Shaping a nanobody against an HNH nuclease domain-containing protein

The site on this HNH nuclease domain-containing protein poses a mixed chemical problem. A loop offers exposed backbone and small nonpolar patches, while the neighboring helices carry both acidic and basic side chains. Every structure and binding outcome here is computed, not measured.

Target sequence: MIGGPNEMNKRKRRDDALYRKNRLPAYERAGGLCENCGAPAAEIHHIVFRSHCGTSDLDNLIVLCRDCHERAHGPDAKSMRERFKQIRREDSYV

Starting nanobody: EVQLLESGGGEVQPGGSLRLSCAASGFTFDDYLMSWYRQAPGKQREWVSTIRADGSTSYAESVKGRFTISRDNAKNTLYLQMSSLRAEDTAVYYCAKVAKIKVRGRPRRTLYWGQGTLVTVKP

Structure prediction before any mutation:
Amino acid sequence: MIGGPNEMNKRKRRDDALYRKNRLPAYERAGGLCENCGAPAAEIHHIVFRSHCGTSDLDNLIVLCRDCHERAHGPDAKSMRERFKQIRREDSYV
Amino acid sequence: EVQLLESGGGEVQPGGSLRLSCAASGFTFDDYLMSWYRQAPGKQREWVSTIRADGSTSYAESVKGRFTISRDNAKNTLYLQMSSLRAEDTAVYYCAKVAKIKVRGRPRRTLYWGQGTLVTVKP
Repeated sequence: MIGGPNEMNKRKRRDDALYRKNRLPAYERAGGLCENCGAPAAEIHHIVFRSHCGTSDLDNLIVLCRDCHERAHGPDAKSMRERFKQIRREDSYV
Repeated sequence: EVQLLESGGGEVQPGGSLRLSCAASGFTFDDYLMSWYRQAPGKQREWVSTIRADGSTSYAESVKGRFTISRDNAKNTLYLQMSSLRAEDTAVYYCAKVAKIKVRGRPRRTLYWGQGTLVTVKP
């Protein structure tokens, strides 16, 4: 079994610190643009949700406009997650 | 050298249609996300539509149902079919390539722009 409540709180605090570290780099990587559609950036989205063990590493963050962010939490969430993973893979290749 | 050359602008009556084209060269067109932006006099440039390398599309709410973006990879050409044009669609329309560059070793998205083509919808 993965650690008890105190270990979960420590992991959350570490990831919160990682998120704060990576917010500006994520936005800078996006150039102020939605990485899905090129509209003005509005929000940073976790590609794999934190509830599914997603972390705030740069390769799990994507910057989206409001419309794409809403879609990423709607019926298209699964297909959009696969697209976002591909966007991160393309950045690693380059 | 990357070049984007827009054409097809002109004057049109309300309710009319125009098709804009963007001839692209200097890069592997098939691999890139391409967008249209527009800029009305005295306003900031605004995003209109995007087509991705896989053919999927996105539209600004103000143009959904009236504008259709498409690409012809064999001709290295991006298109914007505009219909049901309104006075508020009057603007210079720009073709844009979303490019990935490196700044201090980190990837970053940026836009490379064409020169634009003027669309005037008469009041």

Numbering runs sequentially along each chain, not by an antibody scheme. Initially, the binder's framework residues Tyr37 and Trp47, with Thr50 and Arg52 of its CDR2 loop, hold the target loop from Asn36 to Pro40. The binder's CDR3 loop reaches the target around Arg29 to Glu35 and Glu90 to Val94. Each trial compares one mutation with the working design, the best variant so far.

Trial 1. Claim: Arg108 to Gln, in CDR3, makes a better binder. Agree or disagree?

Result: Disagree; predicted binding is about equal. Arginine only grazes target Glu28, Arg29 and Gly31. Glutamine settles against the first two, but without evident benefit, so Arg108 stays.

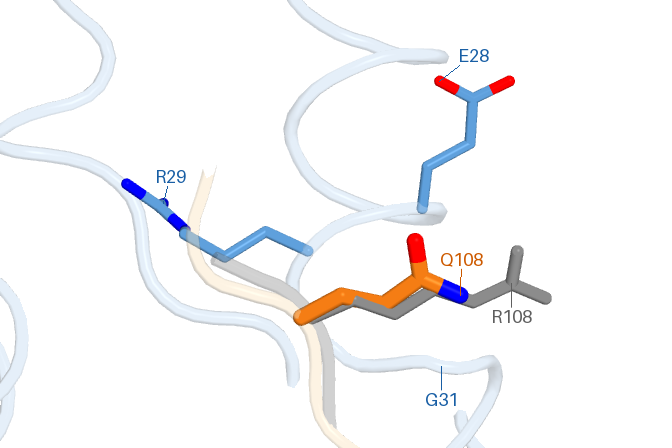
Arg108 to Gln, with the old side chain gray, the new one orange and target Glu28, Arg29 and Gly31 blue. Only one of the repeated predictions is pictured each time, with dashes for its possible hydrogen bonds; the text follows the consensus of the predictions, so the two can differ.

Trial 2. What is your verdict on Leu111 to Tyr, in CDR3: tighter, looser or the same?

Result: About the same, as modelled. Either side chain rests against target Leu33, suggesting that leucine already supplies enough nonpolar surface. Binder Lys100 trades its salt bridge with target Glu90 for a hydrogen bond to the Ile87 backbone. Leu111 stays.

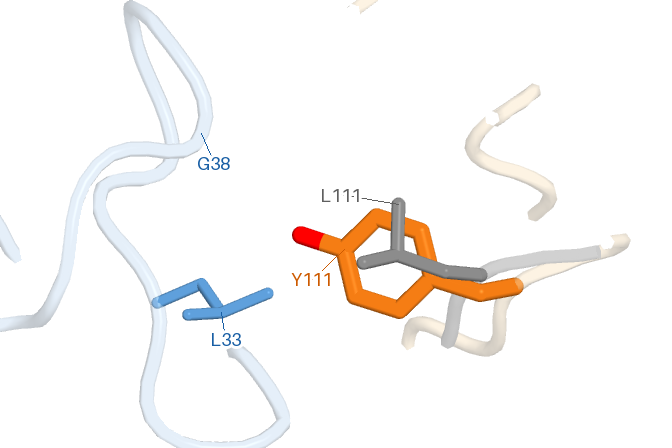
Leu111 to Tyr, beside target Leu33 and Gly38.

Trial 3. Is Ser58 to Asp, in CDR2, a good or bad idea for binding?

Result: A good idea; predicted affinity rises sharply. Serine hardly reaches target Cys37 and Arg71, whereas aspartate sits against Cys37 and forms a salt bridge with Arg71. This charge pairing probably drives the gain, even though binder Lys100 and Arg109 lose their bridges to target Glu90 and Glu35. Asp58 joins the working design.

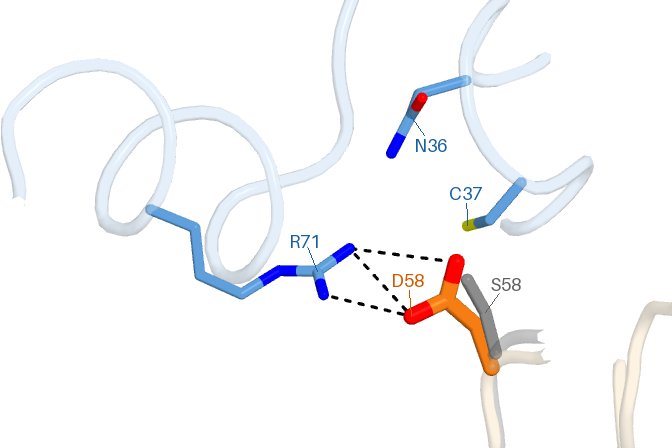
Ser58 to Asp, near target Asn36, Cys37 and Arg71.

Trial 4. True or false: would Arg109 to His, in CDR3, boost affinity?

Result: False; computed affinity stays roughly level. Both residues bond backbone to backbone with target Arg29 and lie against Ala30 and Glu35. Histidine also hydrogen-bonds to Glu35 and adds a bond to the Arg29 backbone, plausibly making up for arginine's bond to the Glu35 backbone. Arg109 stays.

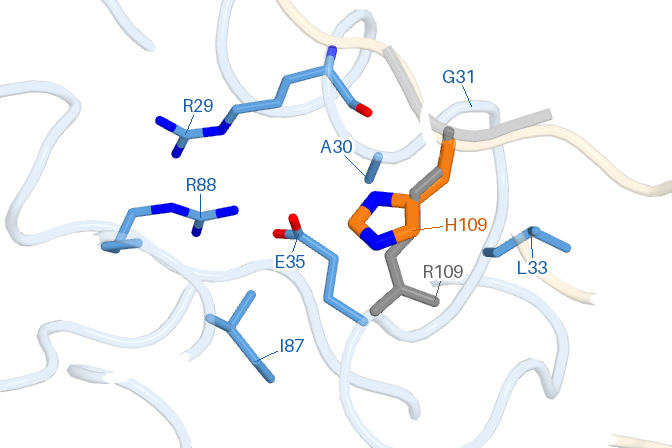
Arg109 to His, among target Arg29, Ala30 and Glu35.

Trial 5. If Asp58 to Gly were the only change to the working design, would binding remain the same?

Result: No, it is predicted to fall steeply. With no side chain, glycine gives up both the salt bridge to target Arg71 and the contact with Cys37. Binder Trp47 also loses a hydrogen bond to the Cys37 backbone. This supports a role for the charge pair, and Asp58 stays.

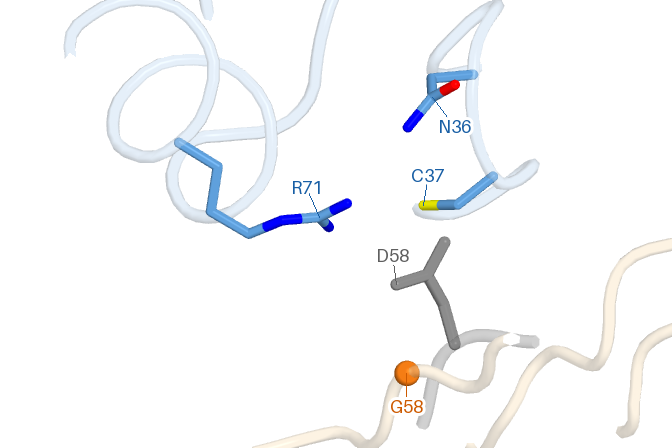
Asp58 to Gly, near target Asn36, Cys37 and Arg71.

Trial 6. Claim: Pro107 to Leu, in CDR3, improves on the working design. Agree or disagree?

Result: Agree; it is predicted to bind better. Proline touches target Arg29, Asp91 and Val94, and leucine keeps only the last two. Elsewhere, however, binder Val98 now meets target Leu33, and binder Arg109 regains its salt bridge with Glu35. Removing proline's rigid ring may let CDR3 settle more favorably. Leu107 is carried forward.

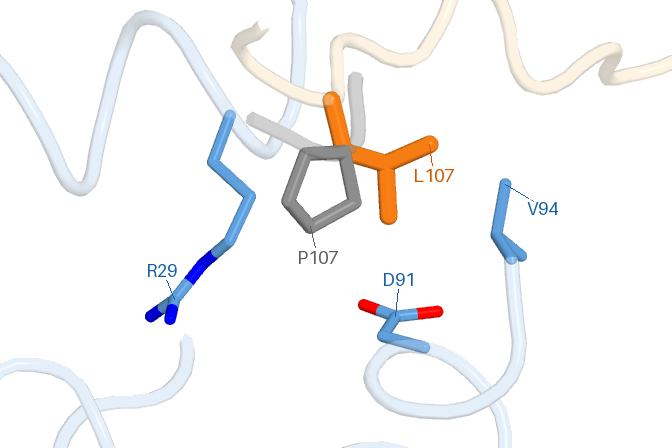
Pro107 to Leu, alongside target Arg29, Asp91 and Val94.

Trial 7. Tighter, looser or the same: what is your verdict on binder Leu33 to Val, in CDR1?

Result: Looser, by prediction. Leucine brushes target Asn36 and Cys37, while the shorter valine makes no lasting contact. Binder Val98 also loses touch with the target's own Leu33. The longer side chain may help seat the binder, and it is retained.

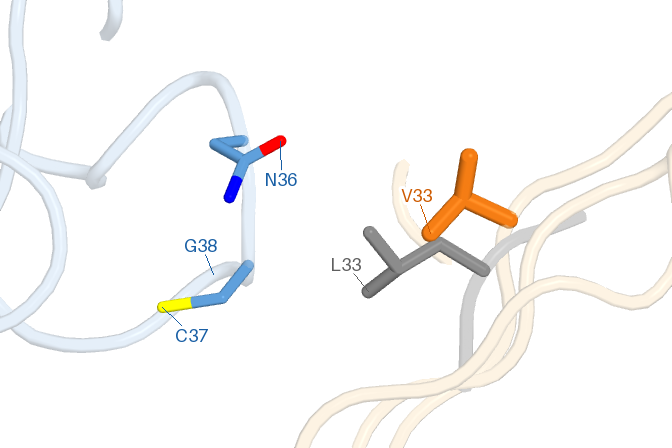
Binder Leu33 to Val, near target Asn36, Cys37 and Gly38.

Trial 8. How about Arg108 to Glu: good idea or bad?

Result: Bad; modelled binding drops sharply. In the current working design, arginine forms a salt bridge with target Glu28 and hydrogen-bonds to its backbone. Glutamate merely skims Glu28 and Arg29. Since neutral glutamine is tolerated, repulsion from Glu28 is a likelier cause than the loss of arginine. Arg108 stays.

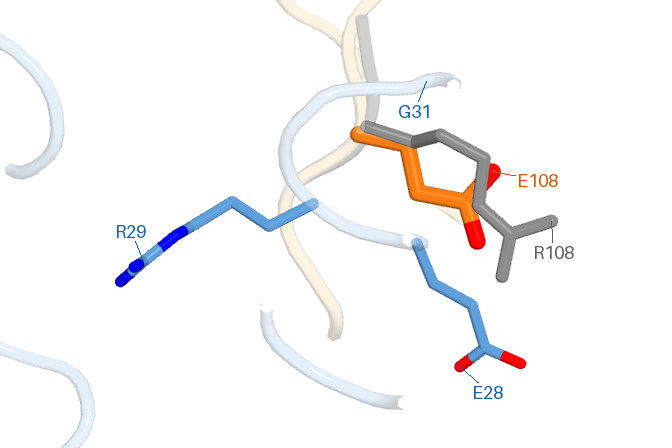
Arg108 to Glu, beside target Glu28, Arg29 and Gly31.

Trial 9. Leu107 to Ile would raise affinity: true or false?

Result: False; expected affinity is about level. Both isomers lie against target Asp91 and Val94, so the position of the side chain's branch seems unimportant. Leu107 stays.

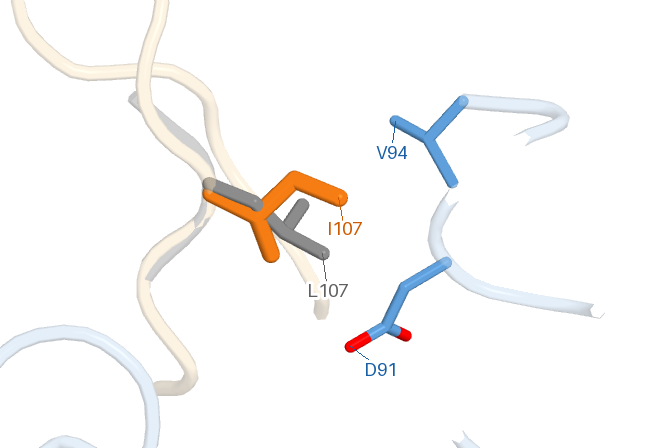
Leu107 to Ile, with target Asp91 and Val94.

Trial 10. With Arg52 to Thr, in CDR2, as the only difference, would binding hold?

Result: No, predicted binding decreases greatly. Arginine hydrogen-bonds to the backbone of target Asn36 and lies against Asn36 and Arg83, despite Arg83's like charge. Threonine scarcely reaches Asn36, and binder Trp47 and Asp58 lose their packing with target Cys37. Arginine's reach and hydrogen bonding apparently outweigh any repulsion, and it stays.

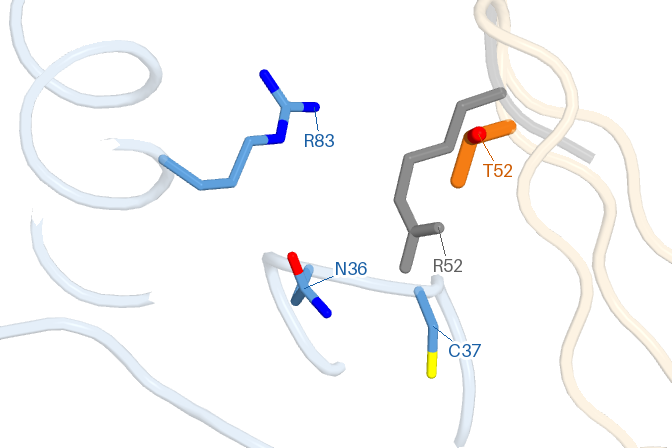
Arg52 to Thr, near target Asn36, Cys37 and Arg83.

Trial 11. Claim: the CDR3 variant Lys102 to Arg binds better. Agree or disagree?

Result: Disagree; the predictions are about equal. Both basic residues hydrogen-bond to the backbone of target Val94. Arginine lacks lysine's packing against that residue, seemingly at little cost. Lys102 stays.

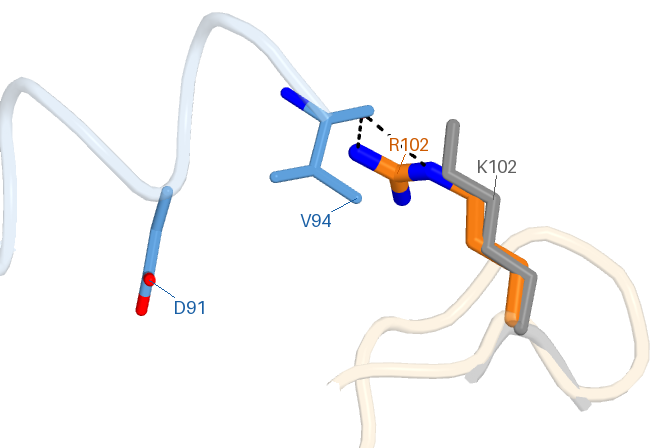
Lys102 to Arg, alongside target Asp91 and Val94.

Trial 12. Does Arg109 to Tyr give tighter, looser or unchanged binding?

Result: Looser, as computed. Tyrosine keeps the backbone bond with target Arg29 and the packing against Ala30 and Glu35, but forfeits the salt bridges arginine now makes with Glu35 and Asp91. Unlike histidine, it supplies no hydrogen bond to Glu35, which may explain why the two rings fare differently. Arg109 stays.

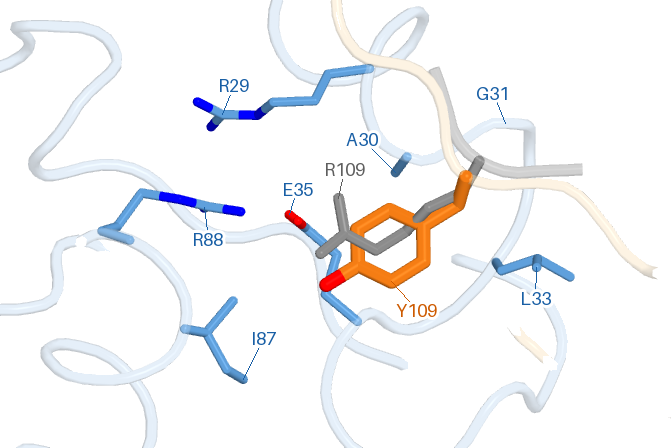
Arg109 to Tyr, among target Arg29, Ala30, Glu35 and Arg88.

Trial 13. Is Val98 to Leu, in CDR3, a good or bad idea?

Result: A good one; predicted affinity rises. Leucine actually touches target Leu33 more lightly than valine does, so the local contacts do not explain the gain. Binder Tyr37 gains packing against target Pro40, which suggests an indirect effect on fit. Leu98 enters the working design.

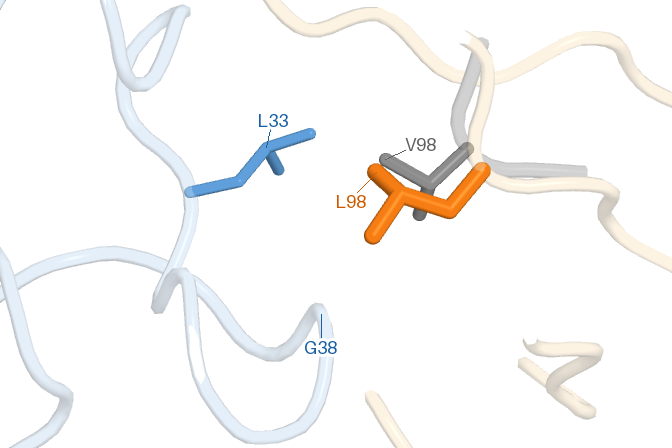
Val98 to Leu, beside target Leu33 and Gly38.

Trial 14. Ser56 to Arg, in CDR2, would strengthen binding: true or false?

Result: False; modelled affinity goes down markedly. Serine lightly touches target Arg83, whereas arginine finds no stable partner, and binder Tyr37 loses its contact with target Pro40. A bulky positive group near Arg83 may be repelled or crowded out. Ser56 stays.

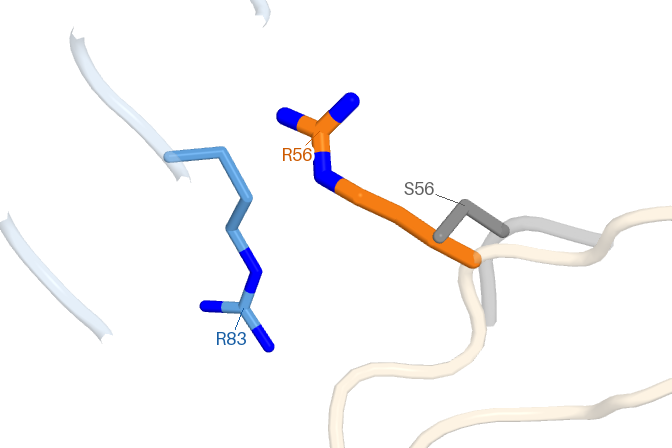
Ser56 to Arg, near target Arg83.

Trial 15. If Arg108 to Ser were the sole change, would binding stay the same?

Result: Yes, it is predicted to stay about the same. Arginine here only skirts target Glu28, Arg29 and Gly31. Serine hydrogen-bonds to the Glu28 backbone, while binder Lys102 loses its bond to target Val94. As with glutamine, the positive charge looks dispensable, but Arg108 stays.

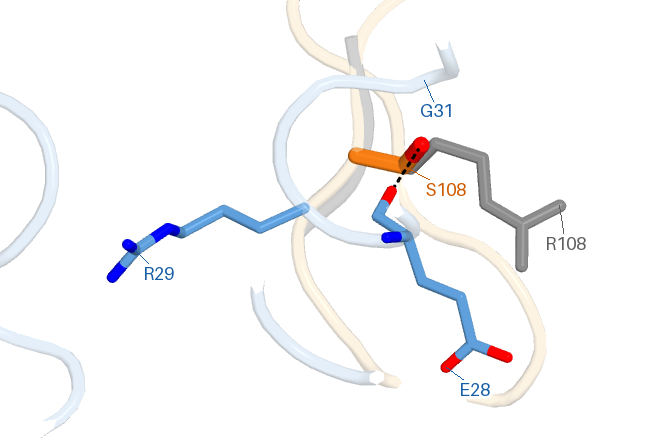
Arg108 to Ser, with target Glu28, Arg29 and Gly31.

Trial 16. Claim: Arg52 to Trp beats the working design. Agree or disagree?

Result: Disagree; predicted binding is far worse. Arginine engages target Asn36 and Arg83, but the tryptophan variant cannot be placed reliably on the target, so its contacts are unknown. The rigid ring may not fit where a slender, flexible chain does. Arg52 stays.

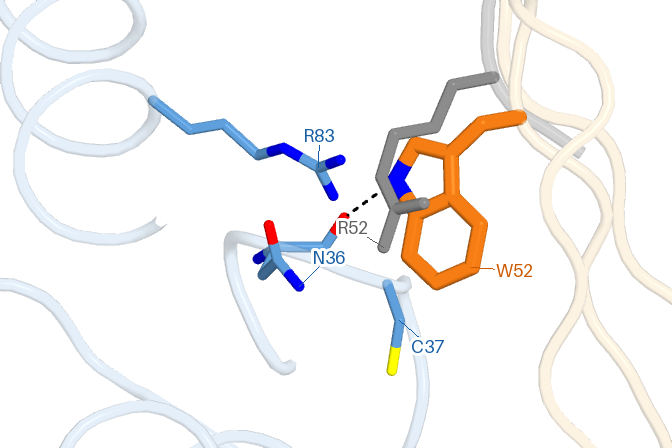
Arg52 to Trp, near target Asn36, Cys37 and Arg83.

The best design in the series combines Ser58 to Asp, Pro107 to Leu and Val98 to Leu. It is predicted to bind far better than the start, and its interface is modelled with confidence.

Final nanobody: EVQLLESGGGEVQPGGSLRLSCAASGFTFDDYLMSWYRQAPGKQREWVSTIRADGSTDYAESVKGRFTISRDNAKNTLYLQMSSLRAEDTAVYYCAKLAKIKVRGRLRRTLYWGQGTLVTVKP

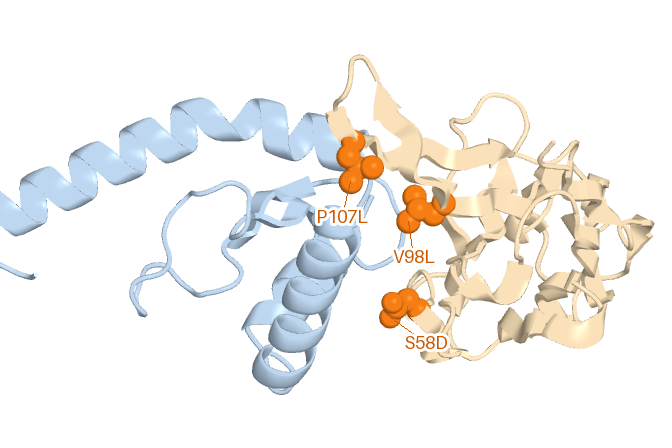
The final complex, with the target pale blue, the binder pale orange and side chains that differ from the start as orange spheres.

The predictions favor a binder that grips the target loop's backbone and pairs with the charges around it. Binder Tyr37, Thr50 and Arg52 supply hydrogen bonds to that loop, supported by packing from Trp47 and the binder's Leu33. Position 52 favors long, flexible arginine, and position 58 an aspartate facing target Arg71. In CDR3, the models prefer leucine at 98, leucine or isoleucine at 107, and a residue at 109 that makes a polar contact with target Glu35. Binder Lys100 pairs with target Asp91, while 102 accepts lysine or arginine and 111 accepts leucine or tyrosine.

The same predictions argue against glutamate at 108 near target Glu28 and arginine at 56 near target Arg83, both of which bring like charges together. They also disfavor serine or glycine at 58, threonine or tryptophan at 52, valine at binder position 33 and tyrosine at 109.